Substitutions in a minibinder against a Chloroflexota glycogen-binding domain protein

The target was an AMP-activated protein kinase glycogen-binding domain-containing protein from Chloroflexota, possibly a single domain of it. Its site comprised several strands and the adjoining loops, including both ends of the chain.

Target sequence: MISGTITESDETDEDWKSQTYVVEVREGFQYFFDLTALDGDVVGVWSPDLGDYIIEVSPSVTTRSVPYVFSEGGKQELFIQSPAPHVPSPFTFKIWSPR

Starting minibinder, 64 residues: SIYTLYFKYDALVIEKDGKPVMIIFTNEESGANVELPIPKNATEEEIEKFIEENREEIEEALSQ

In silico complex, binder last:
Amino acid sequence: MISGTITESDETDEDWKSQTYVVEVREGFQYFFDLTALDGDVVGVWSPDLGDYIIEVSPSVTTRSVPYVFSEGGKQELFIQSPAPHVPSPFTFKIWSPR
Amino acid sequence: SIYTLYFKYDALVIEKDGKPVMIIFTNEESGANVELPIPKNATEEEIEKFIEENREEIEEALSQ
């Protein structure tokens, strides 16, 4: 489990602040994404592989766990993002594969 | 992953800024996992040594 905080100093993509992570995955494996917004902010994990958020949490649902299967193996970029007006946005993040 | 060869367990490497920051070992039979936070700016040699120094702890956690 990785703990982090999205801040004003992070890269800006339109009105969102973003941190980039890379994970090396196996094609066809099911992973679980666990995401928690520690202050109840909007936090999402955006994936180029999906072209969308794999998982997103908000004040109404501050913690989630969702499955995901990558279409290609190898290094995958993941963008952990929060709306700029709401930073700093502390979060916890985990990826795992329970066969 | 080269790290899988050390333990015969699946190893998921998470990188930030081109550097490993976390390795998650998974026992694929039981679903048990253990997280190994990686020291900042560790070289591959230092990471391998760190894994070996923690081998017993990792294997014990994965036996749960």

The binder's first strand paired with the target, Val13 and Glu15 making backbone hydrogen bonds to target Glu24 and Val22. Binder Leu12, Ile14 and Met22 together covered target Ile2, Val23, Tyr31 and Ile95. All structures and effects on binding were computed, not measured. Each mutant was made from, and compared with, the best design so far, called the parent sequence.

1. Following I14V and K16R, the target was predicted to be bound worse than by the parent sequence. Binder Ile14 had packed against target Ile2 and Val23, and binder Lys16 against target Tyr21. The mutant could not be placed reliably, and neither substitution could be blamed alone.

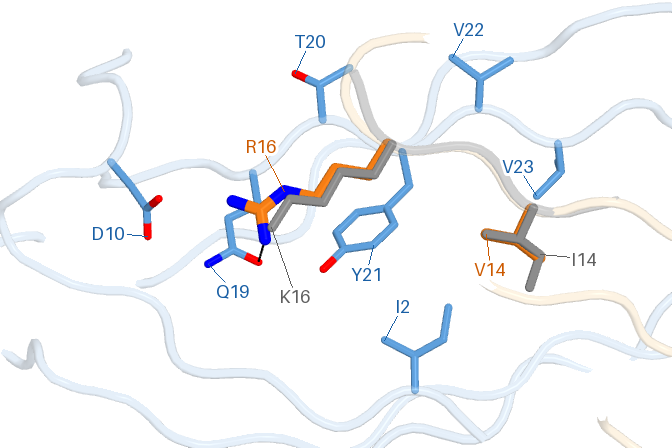
I14V and K16R near target Ile2, Tyr21 and Val23, with old side chains gray, new ones orange and target residues blue. These views use one predicted model apiece and draw its polar contacts as dashes; a bond that most other predictions lack is treated as absent in the text.

2. The binder with V13L and E35K was expected to bind less avidly than the parent sequence. No dependable pose emerged. Binder Glu35, in the third strand, had formed a salt bridge with target Lys94, so the charge reversal may have introduced repulsion.

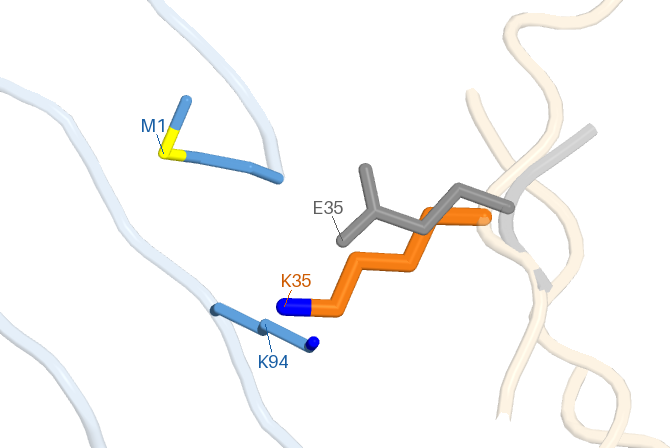
E35K laid onto the parent's pose, beside target Met1 and Lys94.

3. The computed effect of I14E and E35N on binding was detrimental. The binder's placement became uncertain. Plausible causes were a carboxylate facing hydrophobic target Ile2 and Val23, and removal of the charge paired with target Lys94.

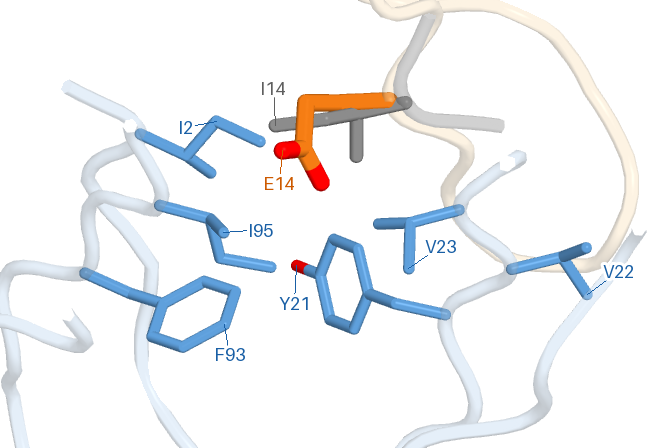
I14E laid onto the parent's pose, near target Ile2, Val23 and Ile95.

4. Predicted effect on affinity, T26Y: beneficial. In the binder's second strand, Thr26 had only grazed target Ser97, whereas tyrosine packed against both Ser97 and Phe29, probably filling unused space. Binder Leu12 also reached target Val23, and binder Asn33 bonded to the target's Ser97 backbone, although the salt bridge to target Lys94 disappeared. T26Y was carried forward.

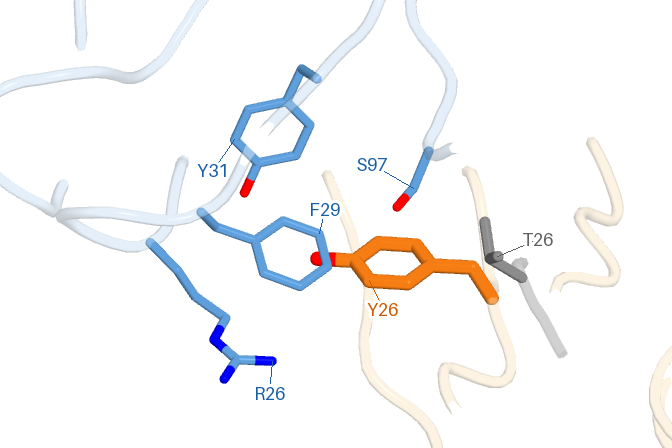
T26Y among target Phe29, Tyr31 and Ser97.

5. Versus the parent sequence, the V13I and M22G mutant was predicted to be the weaker binder. It had no trustworthy pose. Glycine removed the side chain that had rested on target Ile2 and may have loosened the binder's second strand, though V13I could also have contributed.

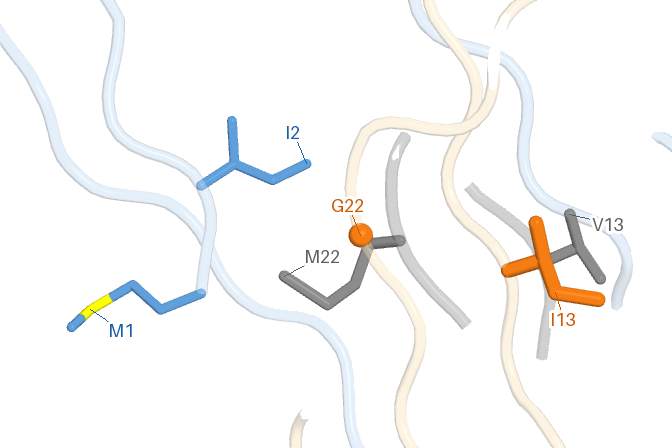
V13I and M22G, with target Met1 and Ile2.

6. Following V13P and E28K, the target was expected to be bound far better than by the parent sequence. Binder Pro13 kept the backbone bond to target Glu24 and added packing against it. Binder loop position 28 gave up its salt bridge with target Arg26, but the lysine stayed against target Phe29 and hydrogen-bonded to Ser97 and the Pro98 backbone. New bonds also joined binder Tyr26 and Glu29 to target Tyr31 and Arg99, respectively, suggesting a closer fit around the target's C-terminus. Both substitutions were kept.

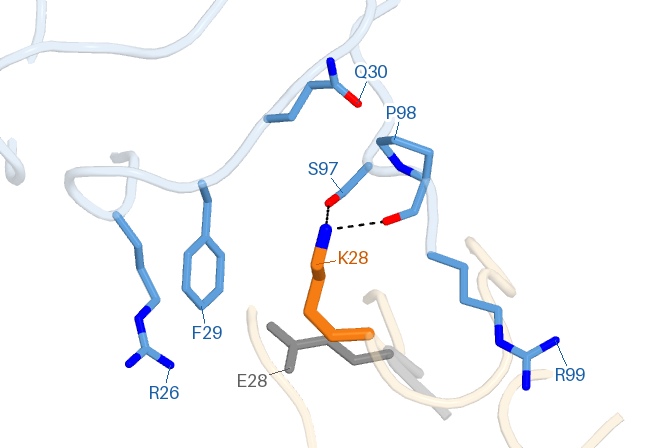
E28K among target Arg26, Phe29, Ser97 and Pro98.

7. The binder with M22Q was predicted to bind less avidly than the parent sequence. Glutamine still touched target Ile2 and added bonds to the target backbone at Met1 and Ile95, but binder Glu15 lost its salt bridge with target Lys75. The new bonds may not have repaid the cost of stripping water from an amide.

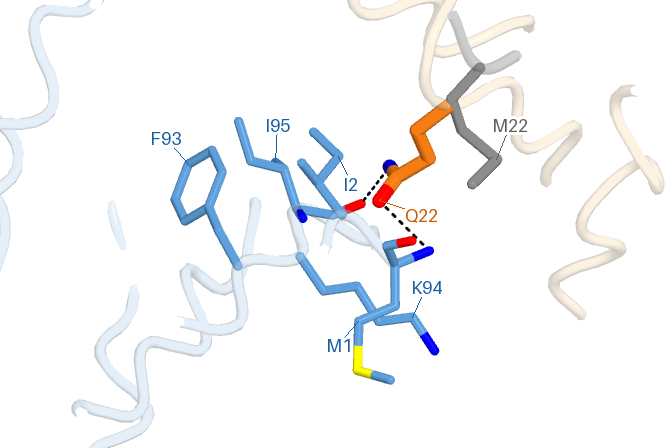
M22Q near target Met1, Ile2 and Ile95.

8. The modelled effect of K16R on binding was strongly detrimental. Arginine retained contact with target Tyr21, reached Gln19 and formed a salt bridge with target Asp10, gains that did not explain the result. Farther away, binder Lys28 lost its bond to target Pro98, and binder Asn33 its packing against target Ser97.

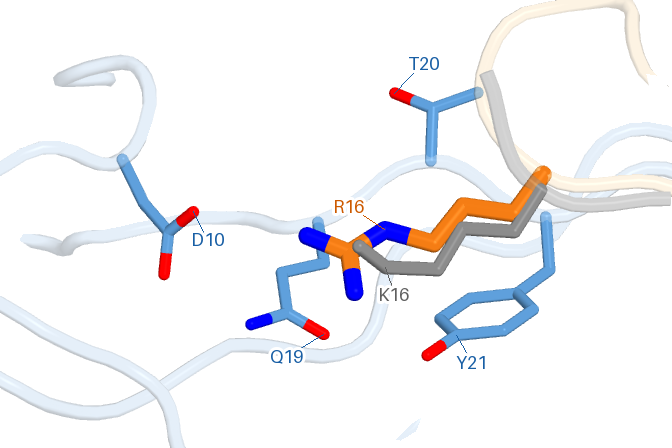
K16R beside target Asp10, Gln19 and Tyr21.

9. Expected effect on affinity, E15Q with E35T: strongly detrimental. No reliable complex was obtained. Binder Glu15 had paired with target Lys75, and binder Glu35 had bonded to the target's Met1 backbone. Removing both carboxylates may have weakened these polar anchors.

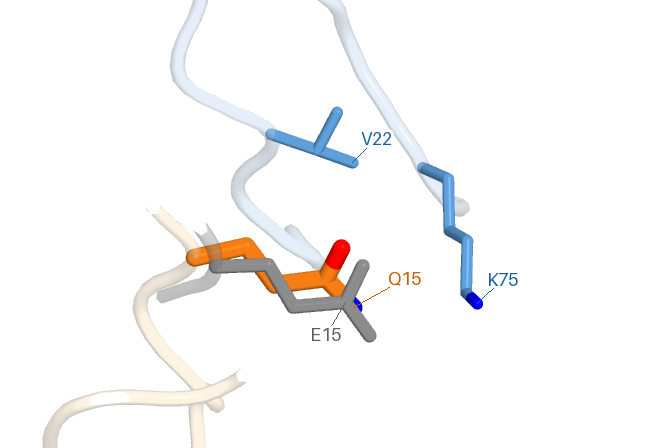
E15Q laid onto the parent's pose, by target Val22 and Lys75.

10. Versus the parent sequence, the V21I and I24V mutant was modelled as the stronger binder. Binder Val21 had scarcely reached target Ile2, while isoleucine, one carbon larger, packed against Ile2 and Tyr21. Binder position 24 only brushed target Ile95 before and after, and binder Ser1 gained a backbone bond to target Glu24. The added hydrophobic contact may have helped, but the two second-strand substitutions were not separated. Both were retained.

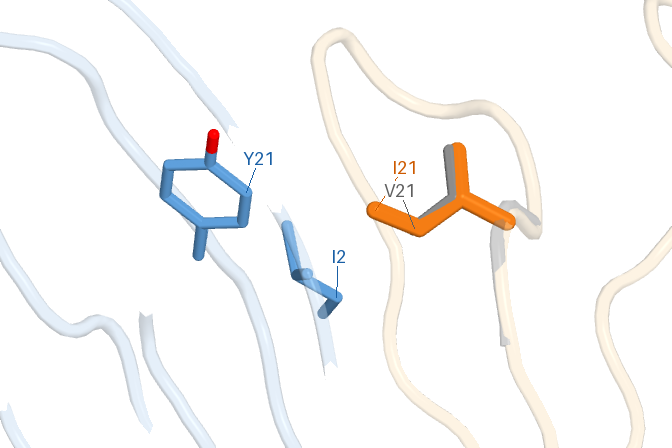
V21I beside target Ile2 and Tyr21.

11. Following V24I and Y26V, the target was predicted to be bound far worse than by the parent sequence. Binder Ile24 now packed against target Ile95, but binder Val26 kept only target Ser97, losing Phe29 and Tyr31. Binder Leu12 and Met22 also lost packing, and Lys28 sat near the like-charged target Arg26. Removal of the aromatic ring seemed the likelier cause.

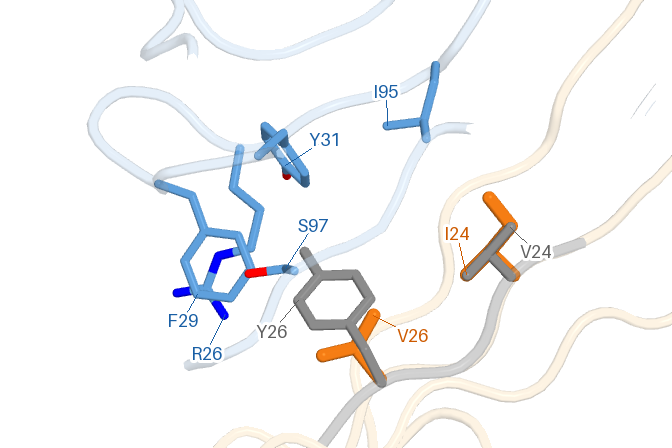
Y26V and V24I with target Phe29, Tyr31, Ile95 and Ser97.

12. The binder with M22I and K28E was expected to bind far less avidly than the parent sequence. Binder Ile22 still met target Ile2. Binder Glu28 recovered the salt bridge with target Arg26 but lacked lysine's bonds to Ser97 and Pro98, possibly a poor exchange.

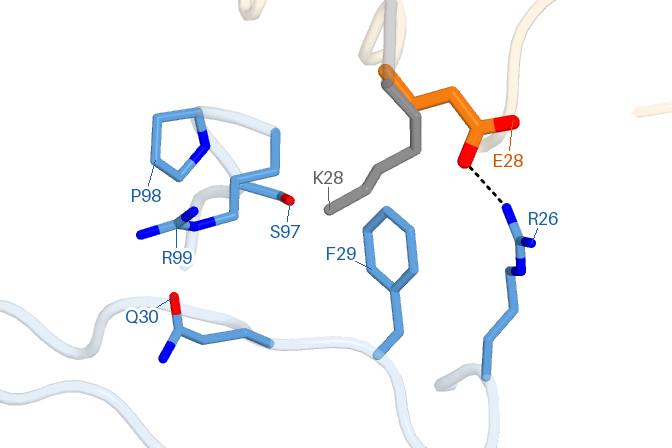
K28E near target Arg26, Ser97 and Pro98.

13. The computed effect of I14T and E15R on binding was strongly detrimental. The pose changed: binder Thr14 took over the backbone pairing with target Val22, and binder Arg15 lay against target Asp10, Gln19 and Tyr21. The strand appeared to have slipped, giving up the hydrophobic packing at position 14 and the salt bridge to target Lys75.

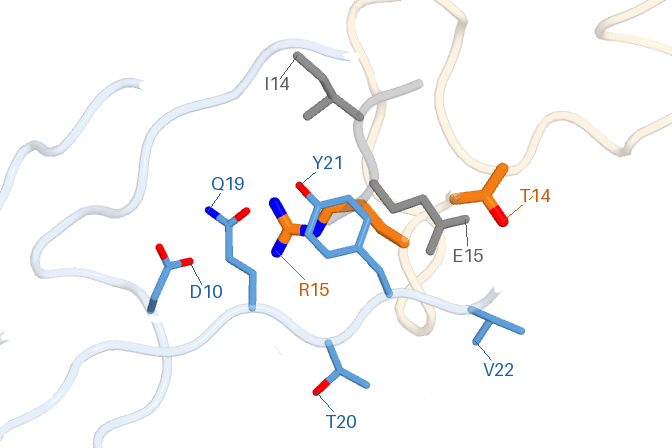
E15R and I14T, with the old binder laid onto the new pose, near target Asp10, Tyr21 and Val22.

14. Predicted effect on affinity, K16E: strongly detrimental. Glutamate kept the packing against target Tyr21 and added a hydrogen bond to it, so the contacts offered no explanation. Since arginine had also fared badly here, charge alone did not account for the preference for lysine.

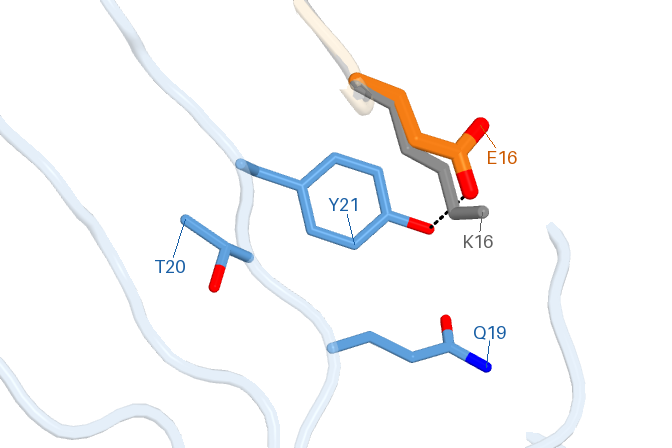
K16E beside target Gln19, Thr20 and Tyr21.

15. Versus the parent sequence, the L12R mutant was predicted to be a much weaker binder. Binder Leu12 had nestled against target Val23, Tyr31 and Ile95. With arginine no credible pose was found, probably because this hydrophobic patch could not accommodate a long, charged side chain.

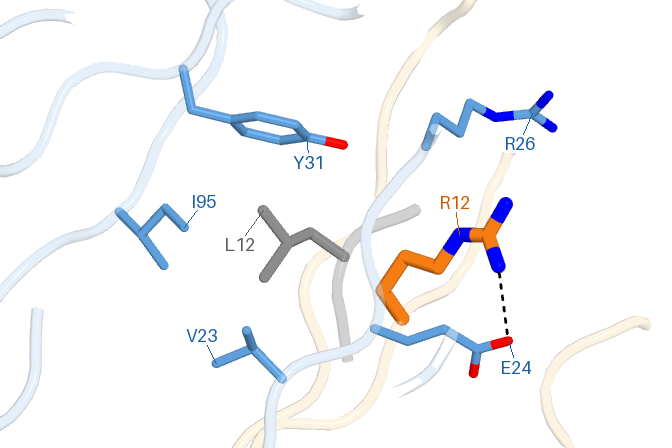
L12R among target Val23, Tyr31 and Ile95.

16. Following I21R and Y26F, the target was expected to be bound worse than by the parent sequence. Binder Arg21 kept target Ile2 but lost Tyr21. Binder Phe26 preserved the ring's packing and reached target Trp96, yet had no hydroxyl to bond with Tyr31. Either loss could have mattered.

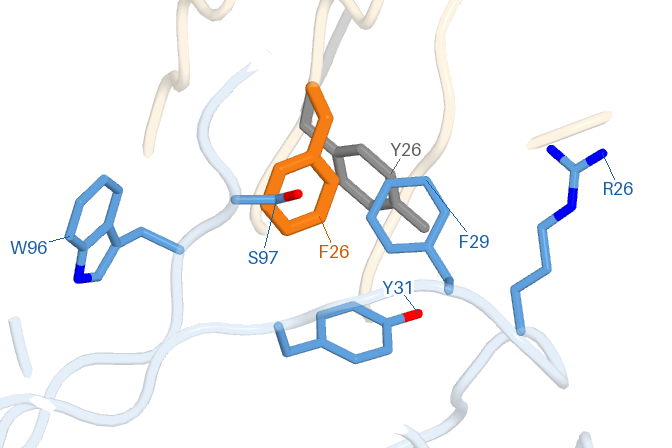
Y26F among target Phe29, Tyr31, Trp96 and Ser97.

17. The binder with I14K and N33K was predicted to bind far less avidly than the parent sequence. Its position on the target was unresolved. Binder Ile14 had covered target Ile2 and Val23, an unlikely home for a charge. Binder Asn33 had lain against target Trp96 and bonded to the Ser97 backbone, a fit that lysine may have disrupted.

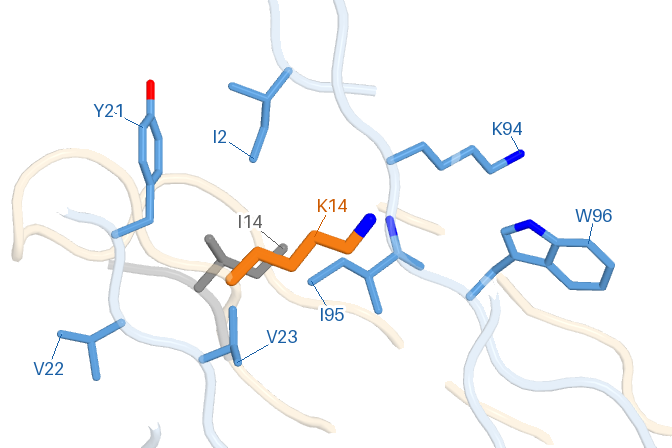
I14K laid onto the parent's pose, near target Ile2, Val23 and Ile95.

18. The modelled effect of K28E alone on binding was detrimental. Bonds to target Ser97 and Pro98 were again traded for the Arg26 salt bridge, and binder Glu29 lost its backbone bond to target Arg99. This supported a contribution from lysine in mutant 6, and suggested that M22I had added to the larger loss in mutant 12.

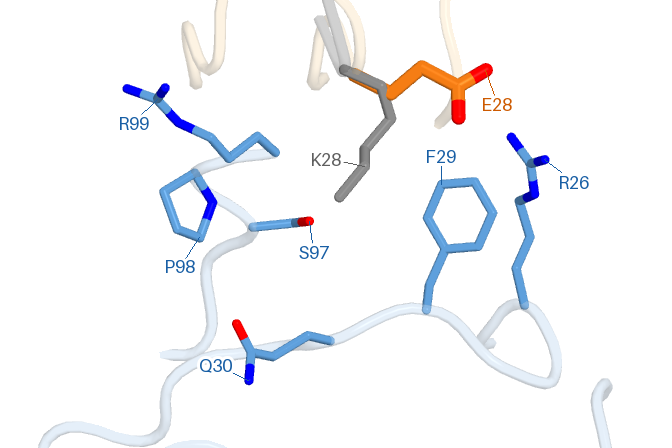
K28E with target Arg26, Ser97, Pro98 and Arg99.

19. Expected effect on affinity, L12M with V24I: detrimental. Binder Met12 met the same target residues as leucine, Val23, Tyr31 and Ile95, and binder Ile24 remained at the fringe of target Ile95. The contacts did not explain the decline.

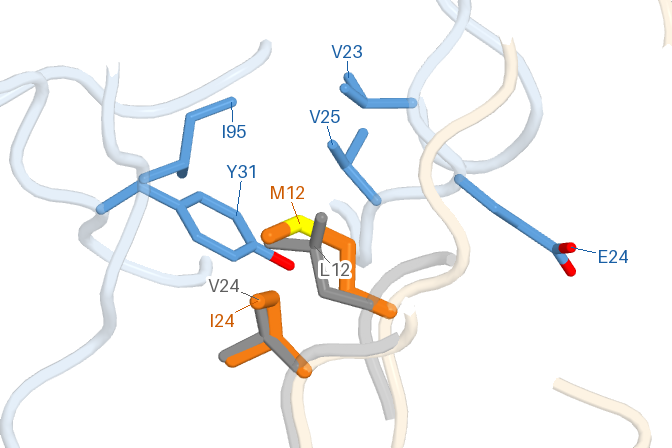
L12M and V24I near target Val23, Tyr31 and Ile95.

The best design overall was mutant 10, carrying V13P, V21I, I24V, T26Y and E28K. Its interface was modelled with confidence, and it was predicted to bind far better than the starting design.

Final sequence: SIYTLYFKYDALPIEKDGKPIMIVFYNKESGANVELPIPKNATEEEIEKFIEENREEIEEALSQ

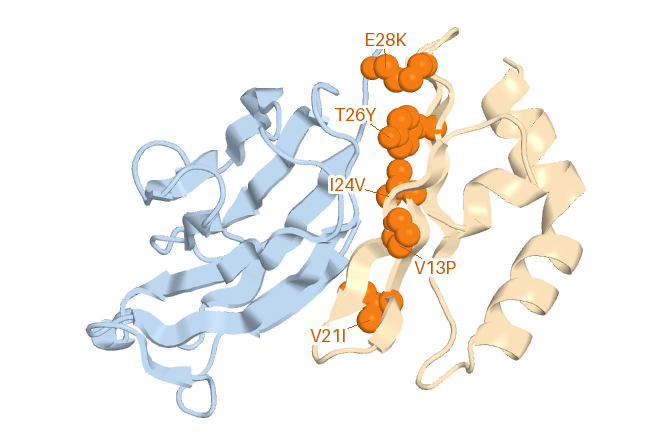
The final complex, with the target pale blue, the binder pale orange and side chains that differ from the start as orange spheres.

The predictions favored a binder strand paired with target Val22 and Glu24, carrying Pro13 and presenting aliphatic Leu12 and Ile14 to the patch formed by target Ile2, Val23, Tyr31 and Ile95. Binder Ile21 and Met22 extended this hydrophobic cover, while binder Glu15 faced target Lys75 and binder Lys16 lay against target Tyr21. Toward the target's C-terminus, they favored tyrosine at binder position 26, reaching target Phe29 and Tyr31, and hydrogen-bonding Lys28 and Asn33 to engage target Ser97 and Pro98.

They disfavored charge at binder position 12, glutamine at 22, glutamate at 28, and arginine or glutamate at 16. Polar residues at 14, loss of the ring at 26 and loss of the acids at 15 and 35 also fared poorly, though only paired substitutions tested these. An added salt bridge or hydrogen bond was not in itself enough to improve predicted binding.